Scientist: The target is a bacterial DNA polymerase beta subunit, possibly just one domain of it, and the binder is a nanobody, with each chain numbered sequentially.

Target: MGAMAFQDVPMAVEISSTLPDNLALERFCRRHHIVRLSVFGSAAREEIQPQSDVDFLVEYEAGHRHSLVALQQMEDELSELCGGRKVDLVNPRYLNPRLRDRILAEARLQYAEG

Starting nanobody: QVQLVESGGGSVQAGGSLRLSCAASGRTFHLNAMAWFRQAPGKERENVAVINLYEDDTYYAESVKGRFTISRDNAKNTVYLQMNSLKPEDTAVYYCAAQHAGLPPSPEEEEYAYWGQGTQVTVSS

Backbone model:
């Protein structure tokens, strides 16, 4: 029985509770120097399916840099907060410009400092 | 998930040319850069060229400057490496790699999350 006993949660219920609460998310963002975090894609449109990834737009403190390993560790941590779903952390600065306006328009803010 | 498939490798005589292609499929909007790396027998893998997918910005290793050109066709999600004036020391397995949009473009192989299986280029004397 792994590290804990846990309930068998139906897939539909897991989908409806995929996003972390505000406190857990705030702690995550502060720990990782994130100044702004939003969801986009199926999570922002409430169209999440059981296998869907959760897509996040992330902006970091000025001058803060992450290695690929650090980015993957952050995605894994955030995945645990999102019920175990795969997470992609995308920096809007490096996003395809043709899609950027549409993605930003649908994005739903989850955390912003200040 | 992103898949990368290289093509265009082969054998050519010194002074000849080859054009490599790398087609990306899957969730490609998450990519900001693609690159070519190569590994000759008994040597460490090295960067050959990097291209920003959305800006006119490229990087080349000194050993290939003036001979190789990296380019992109975003409509086909494909990156190319035009290799001219080939030398025997260009003989290697050439790998396509792609970088996640969570990171800035880089020539460092440790910054690339996605890799193709490689295509052999052999340049004979």
């Amino acid at each position: 029985m792994g590290a804990m006993a846990f309930q068998d949660v139906p897939m539909a219920v897991e989908i409806s509770s995929t996003l972390p609460d505000n406190l857990a998310l705030e702690r995550f963002c502060r720990r990782h120097h994130i100044v702004r975090l939003s969801v986009f894609g199926s999570a922002a449109r409430e169209e999440i399916q059981p296998q869907s990834d959760v897509d996040f737009l992330v902006e970091y403190e000025a001058g803060h840099r992450h290695s690929l390993v650090a980015l993957q560790q952050m995605e894994d941590e955030l995945s645990e907060l999102c019920g175990g779903r795969k997470v992609d952390l995308v920096n809007p600065r490096y996003l395809n410009p043709r899609l950027r306006d549409r993605i930003l328009a649908e994005a739903r803010l989850q955390y912003a400092e200040g | 998930q992103v898949q990368l498939v290289e093509s265009g490798g082969g054998s050519v005589q010194a002074g000849g040319s080859l054009r490599l292609s790398c087609a990306a499929s899957g969730r490609t909007f998450h990519l900001n850069a693609m690159a070519w790396f190569r590994q000759a027998p008994g040597k460490e893998r090295e960067n050959v060229a990097v291209i920003n997918l959305y800006e006119d910005d490229t990087y080349y290793a000194e050993s290939v400057k003036g001979r190789f050109t990296i380019s992109r066709d975003n409509a086909k999600n494909t990156v190319y490496l035009q290799m001219n004036s080939l030398k025997p020391e260009d003989t290697a397995v050439y790998y396509c790699a792609a970088q996640h949009a969570g990171l800035p473009p880089s020539p460092e192989e440790e910054e690339y999350a996605y890799w193709g299986q490689g295509t052999q280029v052999t340049v004979s004397s």

What is the site like?

Colleague: It spans helices, strands and loops, with acidic residues such as Asp55 and Asp88 alongside greasy or aromatic ones such as Leu68, Leu71 and Tyr94. All structures and binding effects here are computed, and none is measured.

Scientist: What comes of changing the binder's arginine 27 to glutamine and phenylalanine 29 to methionine, in CDR1?

Colleague: Predicted affinity is essentially unchanged, so the start remains the running best. Gln27 gives up arginine's salt bridges to the target's Asp55 and Asp88. Met29 rests on the target's Leu99 instead of Phe40, which the binder's His30 picks up as it leaves Asp88. The rearrangement may offset the lost charge pairing.

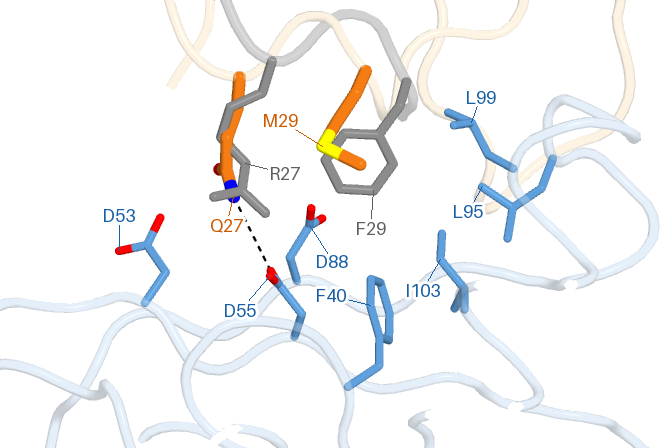
Arginine 27 to glutamine and phenylalanine 29 to methionine near the target's Phe40, Asp55, Asp88 and Leu99, with old side chains gray, new ones orange and target residues blue. These views use one predicted model apiece and draw its polar contacts as dashes; some don't hold up in repeat predictions, and the text doesn't count them.

Scientist: And glycine 102 to glutamine, in CDR3?

Colleague: Predicted affinity increases, and this variant becomes the running best. Glycine only grazes the target, whereas glutamine lies against its Leu71 and hydrogen-bonds to Glu75 and the Leu89 backbone. A long side chain with a polar tip seems to suit this mixed surface, although the binder's Asn32 stops packing against Tyr94.

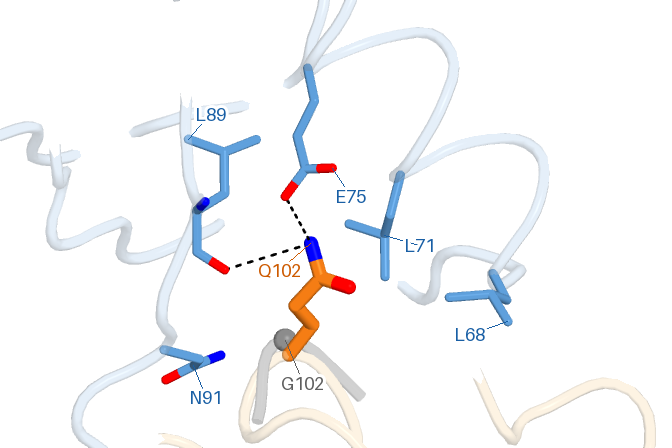
Glycine 102 to glutamine, with the target's Leu71, Glu75 and Leu89.

Scientist: What about arginine 27 to glycine with phenylalanine 29 to leucine?

Colleague: That is a far poorer predicted binder, with no reliable placement on the target. In the running best, Arg27 pairs with the target's Asp53, Asp55 and Asp88, while Phe29 touches its Phe40, Leu99 and Ile103. Glycine may loosen the loop as well as removing the charge, but the changes cannot be separated.

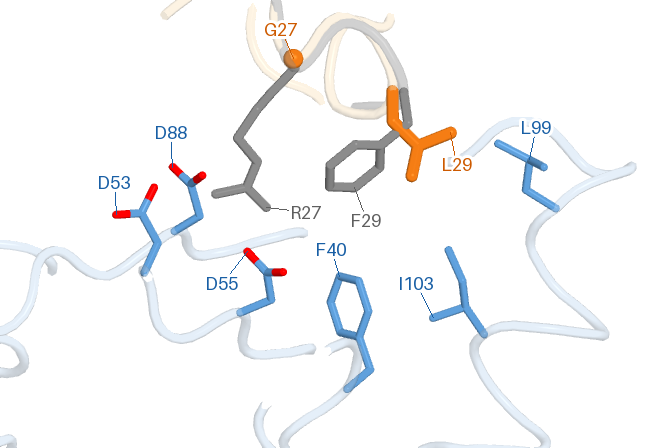
Arginine 27 to glycine and phenylalanine 29 to leucine, near the target's Phe40, Asp53, Asp55 and Asp88.

Scientist: How do glutamate 111 to aspartate and alanine 113 to lysine fare in CDR3?

Colleague: Predicted affinity increases, and both carry forward. Lys113 keeps alanine's contact with the target's Leu68 and adds a salt bridge to Glu75, while residue 111 only brushes Leu68 either way. The new charge pair is the likelier cause, though it is not isolated.

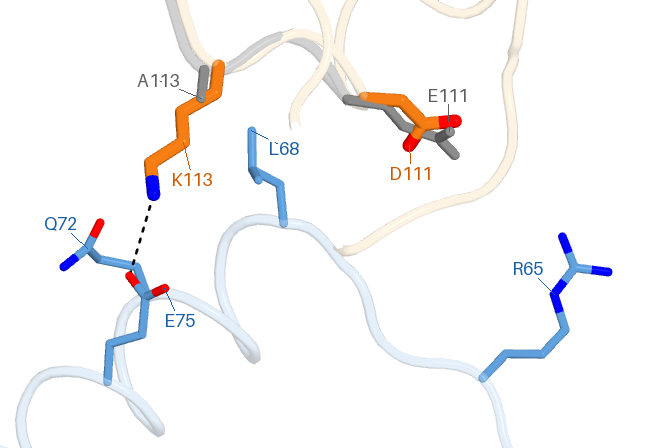
Glutamate 111 to aspartate and alanine 113 to lysine, with the target's Leu68 and Glu75.

Scientist: Suppose we take alanine 101 to isoleucine and aspartate 111 to valine?

Colleague: Predicted affinity decreases sharply, and no convincing complex emerges. Ala101 makes a backbone-to-backbone hydrogen bond with the target's Asn91 and nestles against Tyr94 and Leu95. Branched isoleucine may not fit there, though replacing the peripheral Asp111 could also contribute.

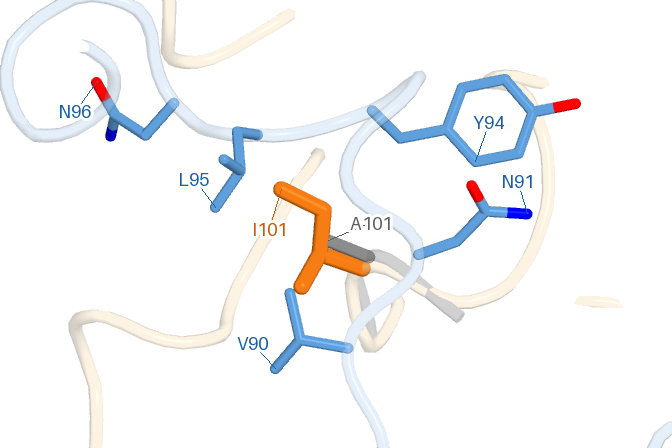
Alanine 101 to isoleucine, beside the target's Asn91, Tyr94 and Leu95.

Scientist: And asparagine 32 to tyrosine with proline 104 to valine?

Colleague: This variant is a much poorer predicted binder, and its position on the target is uncertain. Both original residues meet the target's Tyr94, Asn32 by a hydrogen bond to its backbone and Pro104 by packing. A bulky ring or a less rigid CDR3 could each disturb that arrangement.

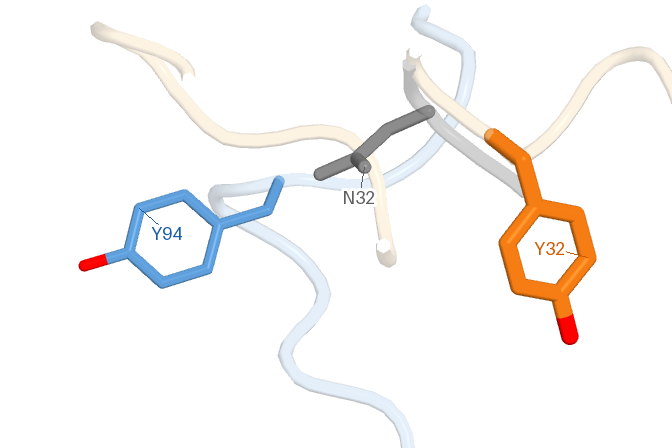
Asparagine 32 to tyrosine near the target's Tyr94, with the variant laid onto the earlier design's pose.

Scientist: What happens with arginine 27 to lysine and leucine 103 to phenylalanine?

Colleague: There is a large decrease in predicted affinity, which the contacts do not explain. Lys27 keeps the salt bridges to the target's aspartates, and Phe103 still lies on its Leu68 and Leu71. Keeping the same partners does not guarantee an equally good fit.

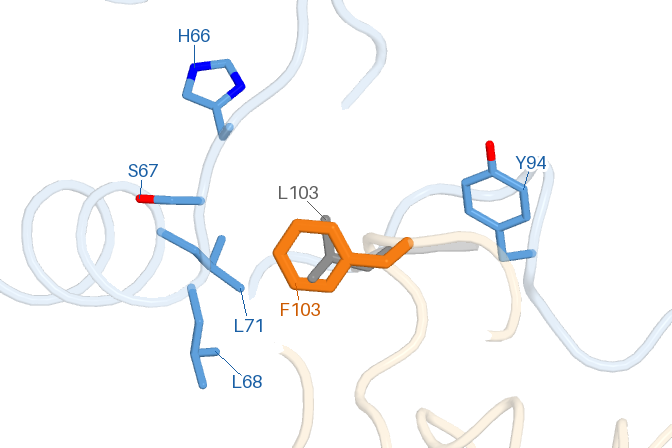
Leucine 103 to phenylalanine, with the target's Leu68 and Leu71.

Scientist: How about glutamate 110 to leucine alone?

Colleague: Predicted affinity holds about level, and the running best stands. Either side chain scarcely reaches the target's Leu68, so the added greasiness probably has little to work with.

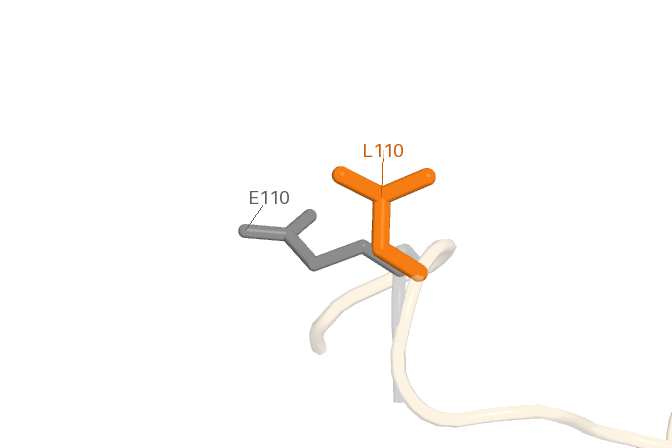
Glutamate 110 to leucine, with no target residue close enough to draw.

Scientist: And phenylalanine 29 to serine with tyrosine 112 to asparagine?

Colleague: This is a better predicted binder and the new running best. Ser29 gives up packing against the target's Phe40 and Leu99, and residue 112 remains marginal to Leu68. The binder's His30 gains contact with Phe40 and Val90, while Arg27 loses its salt bridge to Asp88. Removing the ring at 29 may let His30 settle in, but neither change is assessed alone.

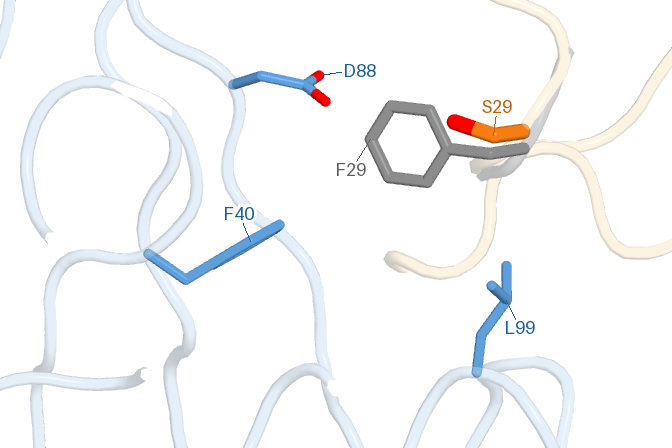
Phenylalanine 29 to serine, near the target's Phe40, Asp88 and Leu99.

Scientist: In CDR2, what does tyrosine 54 to glutamine do?

Colleague: Predicted affinity decreases, so tyrosine stays. Its ring rests on the target's Asn96. Glutamine keeps that contact, touches Pro97 and hydrogen-bonds to the backbone of Tyr94 and Leu95. The added contacts do not explain the loss, though bonds made by a flexible side chain may barely repay the cost of displacing water.

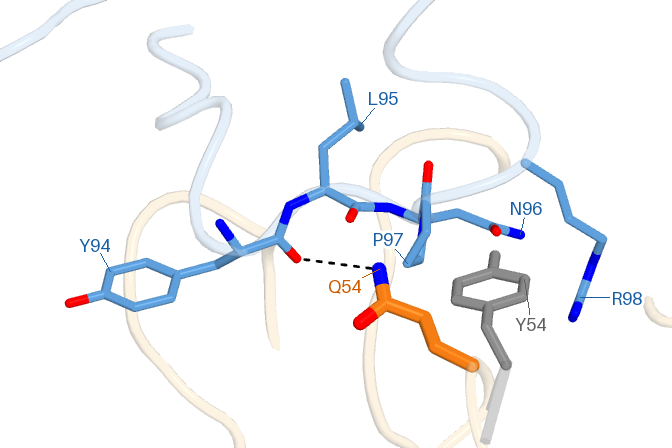
Tyrosine 54 to glutamine, along the target's Tyr94, Leu95, Asn96 and Pro97.

Scientist: What of glutamine 102 to valine with leucine 103 to isoleucine?

Colleague: The pair gives a far poorer predicted binder, without a dependable docked position. Both original residues cover the target's Leu68 and Leu71. Valine cannot make glutamine's hydrogen bonds to Glu75 and Leu89, and neighboring side chains that branch close to the backbone may also distort the loop.

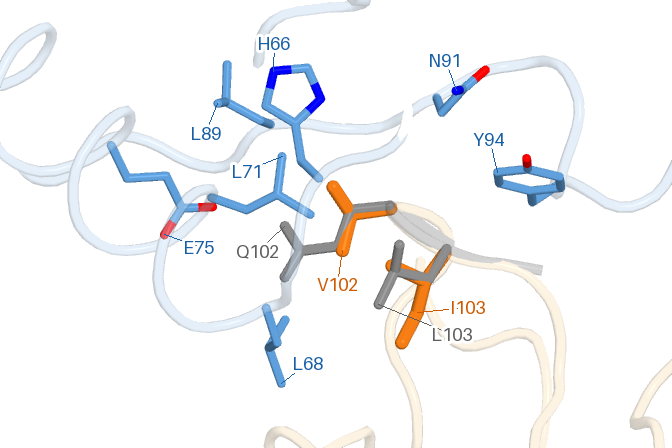
Glutamine 102 to valine and leucine 103 to isoleucine, with the target's Leu68, Leu71, Glu75 and Leu89.

Scientist: And serine 29 to tyrosine with glutamate 110 to methionine?

Colleague: Predicted affinity decreases. Tyr29 packs against the target's Leu99, which serine only skims, and Met110 makes no lasting contact. The extra packing brings no net benefit, consistent with a ring at 29 being unhelpful, although methionine may share responsibility.

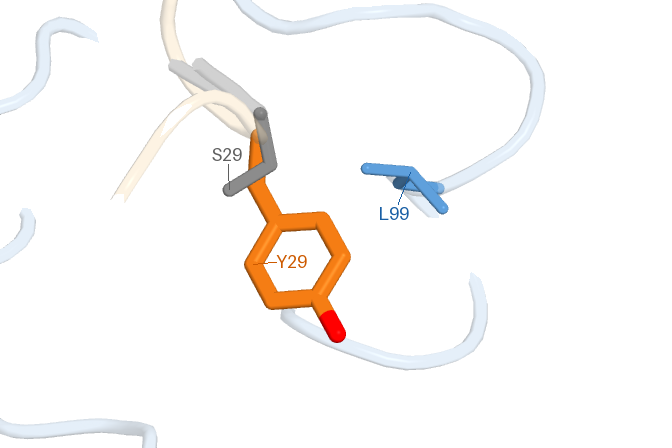
Serine 29 to tyrosine, beside the target's Leu99.

Scientist: What about serine 29 to asparagine with glutamate 110 to alanine?

Colleague: It is a comparable predicted binder, so the running best is retained. Asn29 has no persistent target contact, and Ala110, like glutamate, hardly meets the target's Leu68. Both positions seem to tolerate small side chains that contribute little directly.

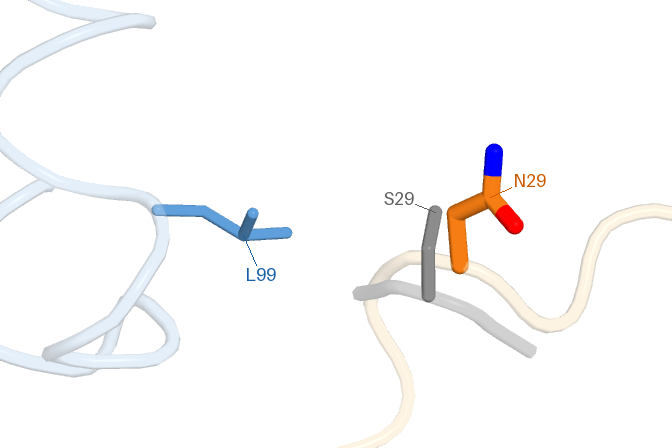
Serine 29 to asparagine, near the target's Leu99.

Scientist: How does leucine 103 to phenylalanine fare with proline 104 to arginine?

Colleague: Predicted affinity decreases steeply. Packing against the target's Leu68, Leu71 and Tyr94 persists, and the binder's Lys113 gains a salt bridge to Asp88. However, Arg104 comes close to the target's Arg93, where like charges may repel. Phe103 is also suspect, since both variants containing it lose heavily.

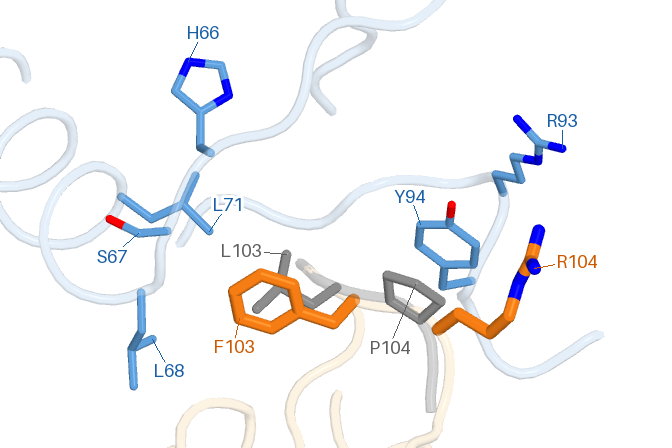
Leucine 103 to phenylalanine and proline 104 to arginine, with the target's Leu68, Leu71, Arg93 and Tyr94.

Scientist: And histidine 100 to tyrosine with proline 104 to phenylalanine?

Colleague: The result is a much poorer predicted binder. Tyr100 keeps histidine's hydrogen bond to the target's Asp88 but loses Val90, while Phe104 stays on Tyr94. The binder's Lys113 comes off Leu68, and His30 gains contact with Asp55. The larger rings may shift CDR3, though either could be responsible.

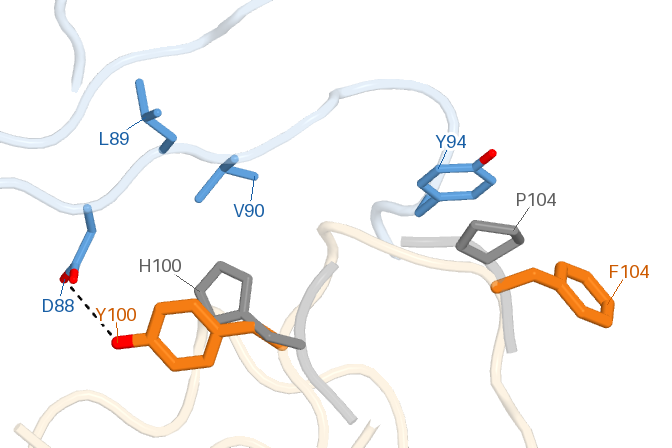
Histidine 100 to tyrosine and proline 104 to phenylalanine, with the target's Asp88, Val90 and Tyr94.

Scientist: What does alanine 101 to glycine do by itself?

Colleague: Predicted affinity decreases greatly. The backbone hydrogen bond to the target's Asn91 survives, but packing against Tyr94 and Leu95 disappears. Alanine's methyl group probably fills a small space and steadies the loop. Together with the isoleucine variant, this suggests a narrow size requirement.

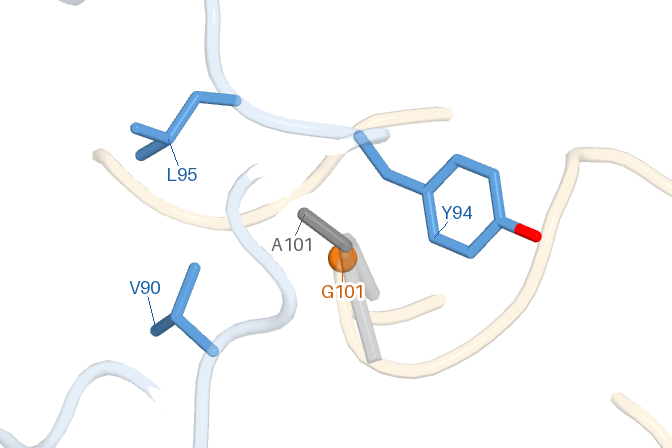
Alanine 101 to glycine, beside the target's Val90, Tyr94 and Leu95.

Scientist: And proline 104 to lysine?

Colleague: Predicted affinity barely moves, and proline stays. Lysine also leans on the target's Tyr94, presumably through its hydrocarbon stem. Proline's rigidity thus seems dispensable, and the earlier losses involving this position may reflect the accompanying changes or the particular replacements.

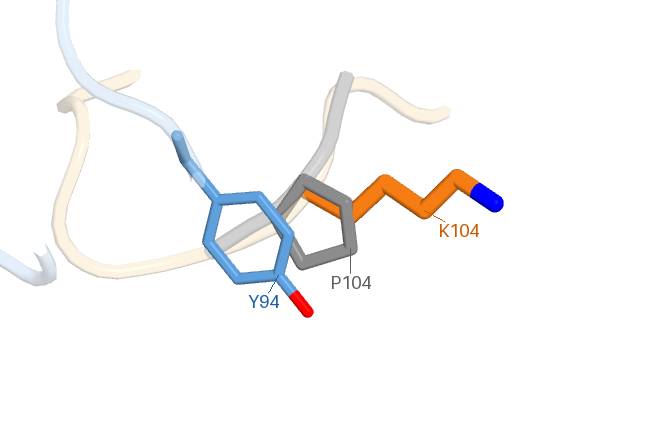
Proline 104 to lysine, next to the target's Tyr94.

Scientist: What about glutamine 102 to glycine with lysine 113 to alanine?

Colleague: Restoring those starting residues makes a poorer predicted binder. The hydrogen bonds to the target's Glu75 and Leu89 vanish, as does the Glu75 salt bridge, although Ala113 still touches Leu68. The binder's Leu103 also slips from Leu71 to His66. This supports the value of engaging Glu75 and the surface around it.

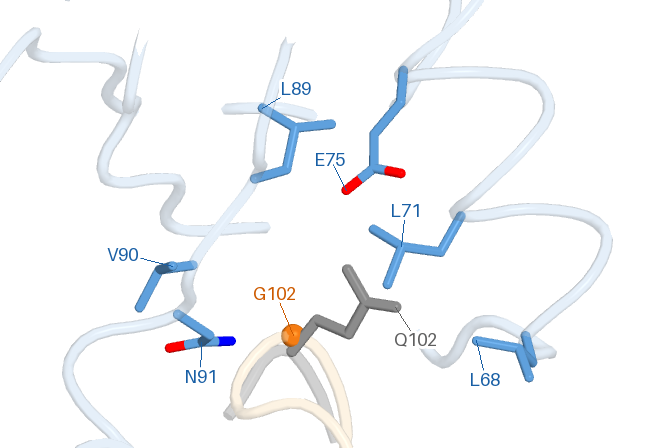
Glutamine 102 to glycine, with the target's Leu68, Leu71, Glu75 and Leu89.

Scientist: Which design is best overall?

Colleague: The one combining phenylalanine 29 to serine, glycine 102 to glutamine, glutamate 111 to aspartate, tyrosine 112 to asparagine and alanine 113 to lysine. It is a far better predicted binder than the start, with a confidently modelled interface.

Final nanobody: QVQLVESGGGSVQAGGSLRLSCAASGRTSHLNAMAWFRQAPGKERENVAVINLYEDDTYYAESVKGRFTISRDNAKNTVYLQMNSLKPEDTAVYYCAAQHAQLPPSPEEEDNKYWGQGTQVTVSS

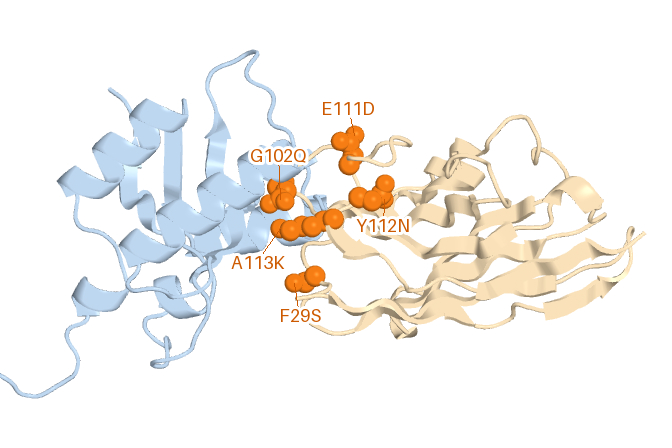
The whole final complex, with the target pale blue, the binder pale orange and side chains that differ from the start as orange spheres.

Scientist: So what does this target want from a binder?

Colleague: The predictions favor a closely fitted CDR3. Alanine at 101 tucks against the target's Tyr94 and Leu95 while its backbone bonds to Asn91. Glutamine at 102 combines packing with hydrogen bonds to Glu75 and Leu89, leucine at 103 covers Leu68 and Leu71, and lysine at 113 pairs with Glu75. His100 holds Asp88 and Val90, and either proline or lysine at 104 can meet Tyr94.

Outside CDR3, they favor tyrosine over glutamine at 54 and a small polar residue at 29, with His30 on the target's Phe40 and Val90. Asn32 bonds to the Tyr94 backbone, and Arg27 pairs with Asp53 and Asp55, though its charge is not always needed. Position 110 is fairly tolerant.

The clearest thing to avoid is glycine at 101. Bulkier or branched replacements from 100 to 104, glycine at 27, tyrosine at 32 and an arginine facing the target's Arg93 also look risky in the predictions, although that evidence comes from paired changes.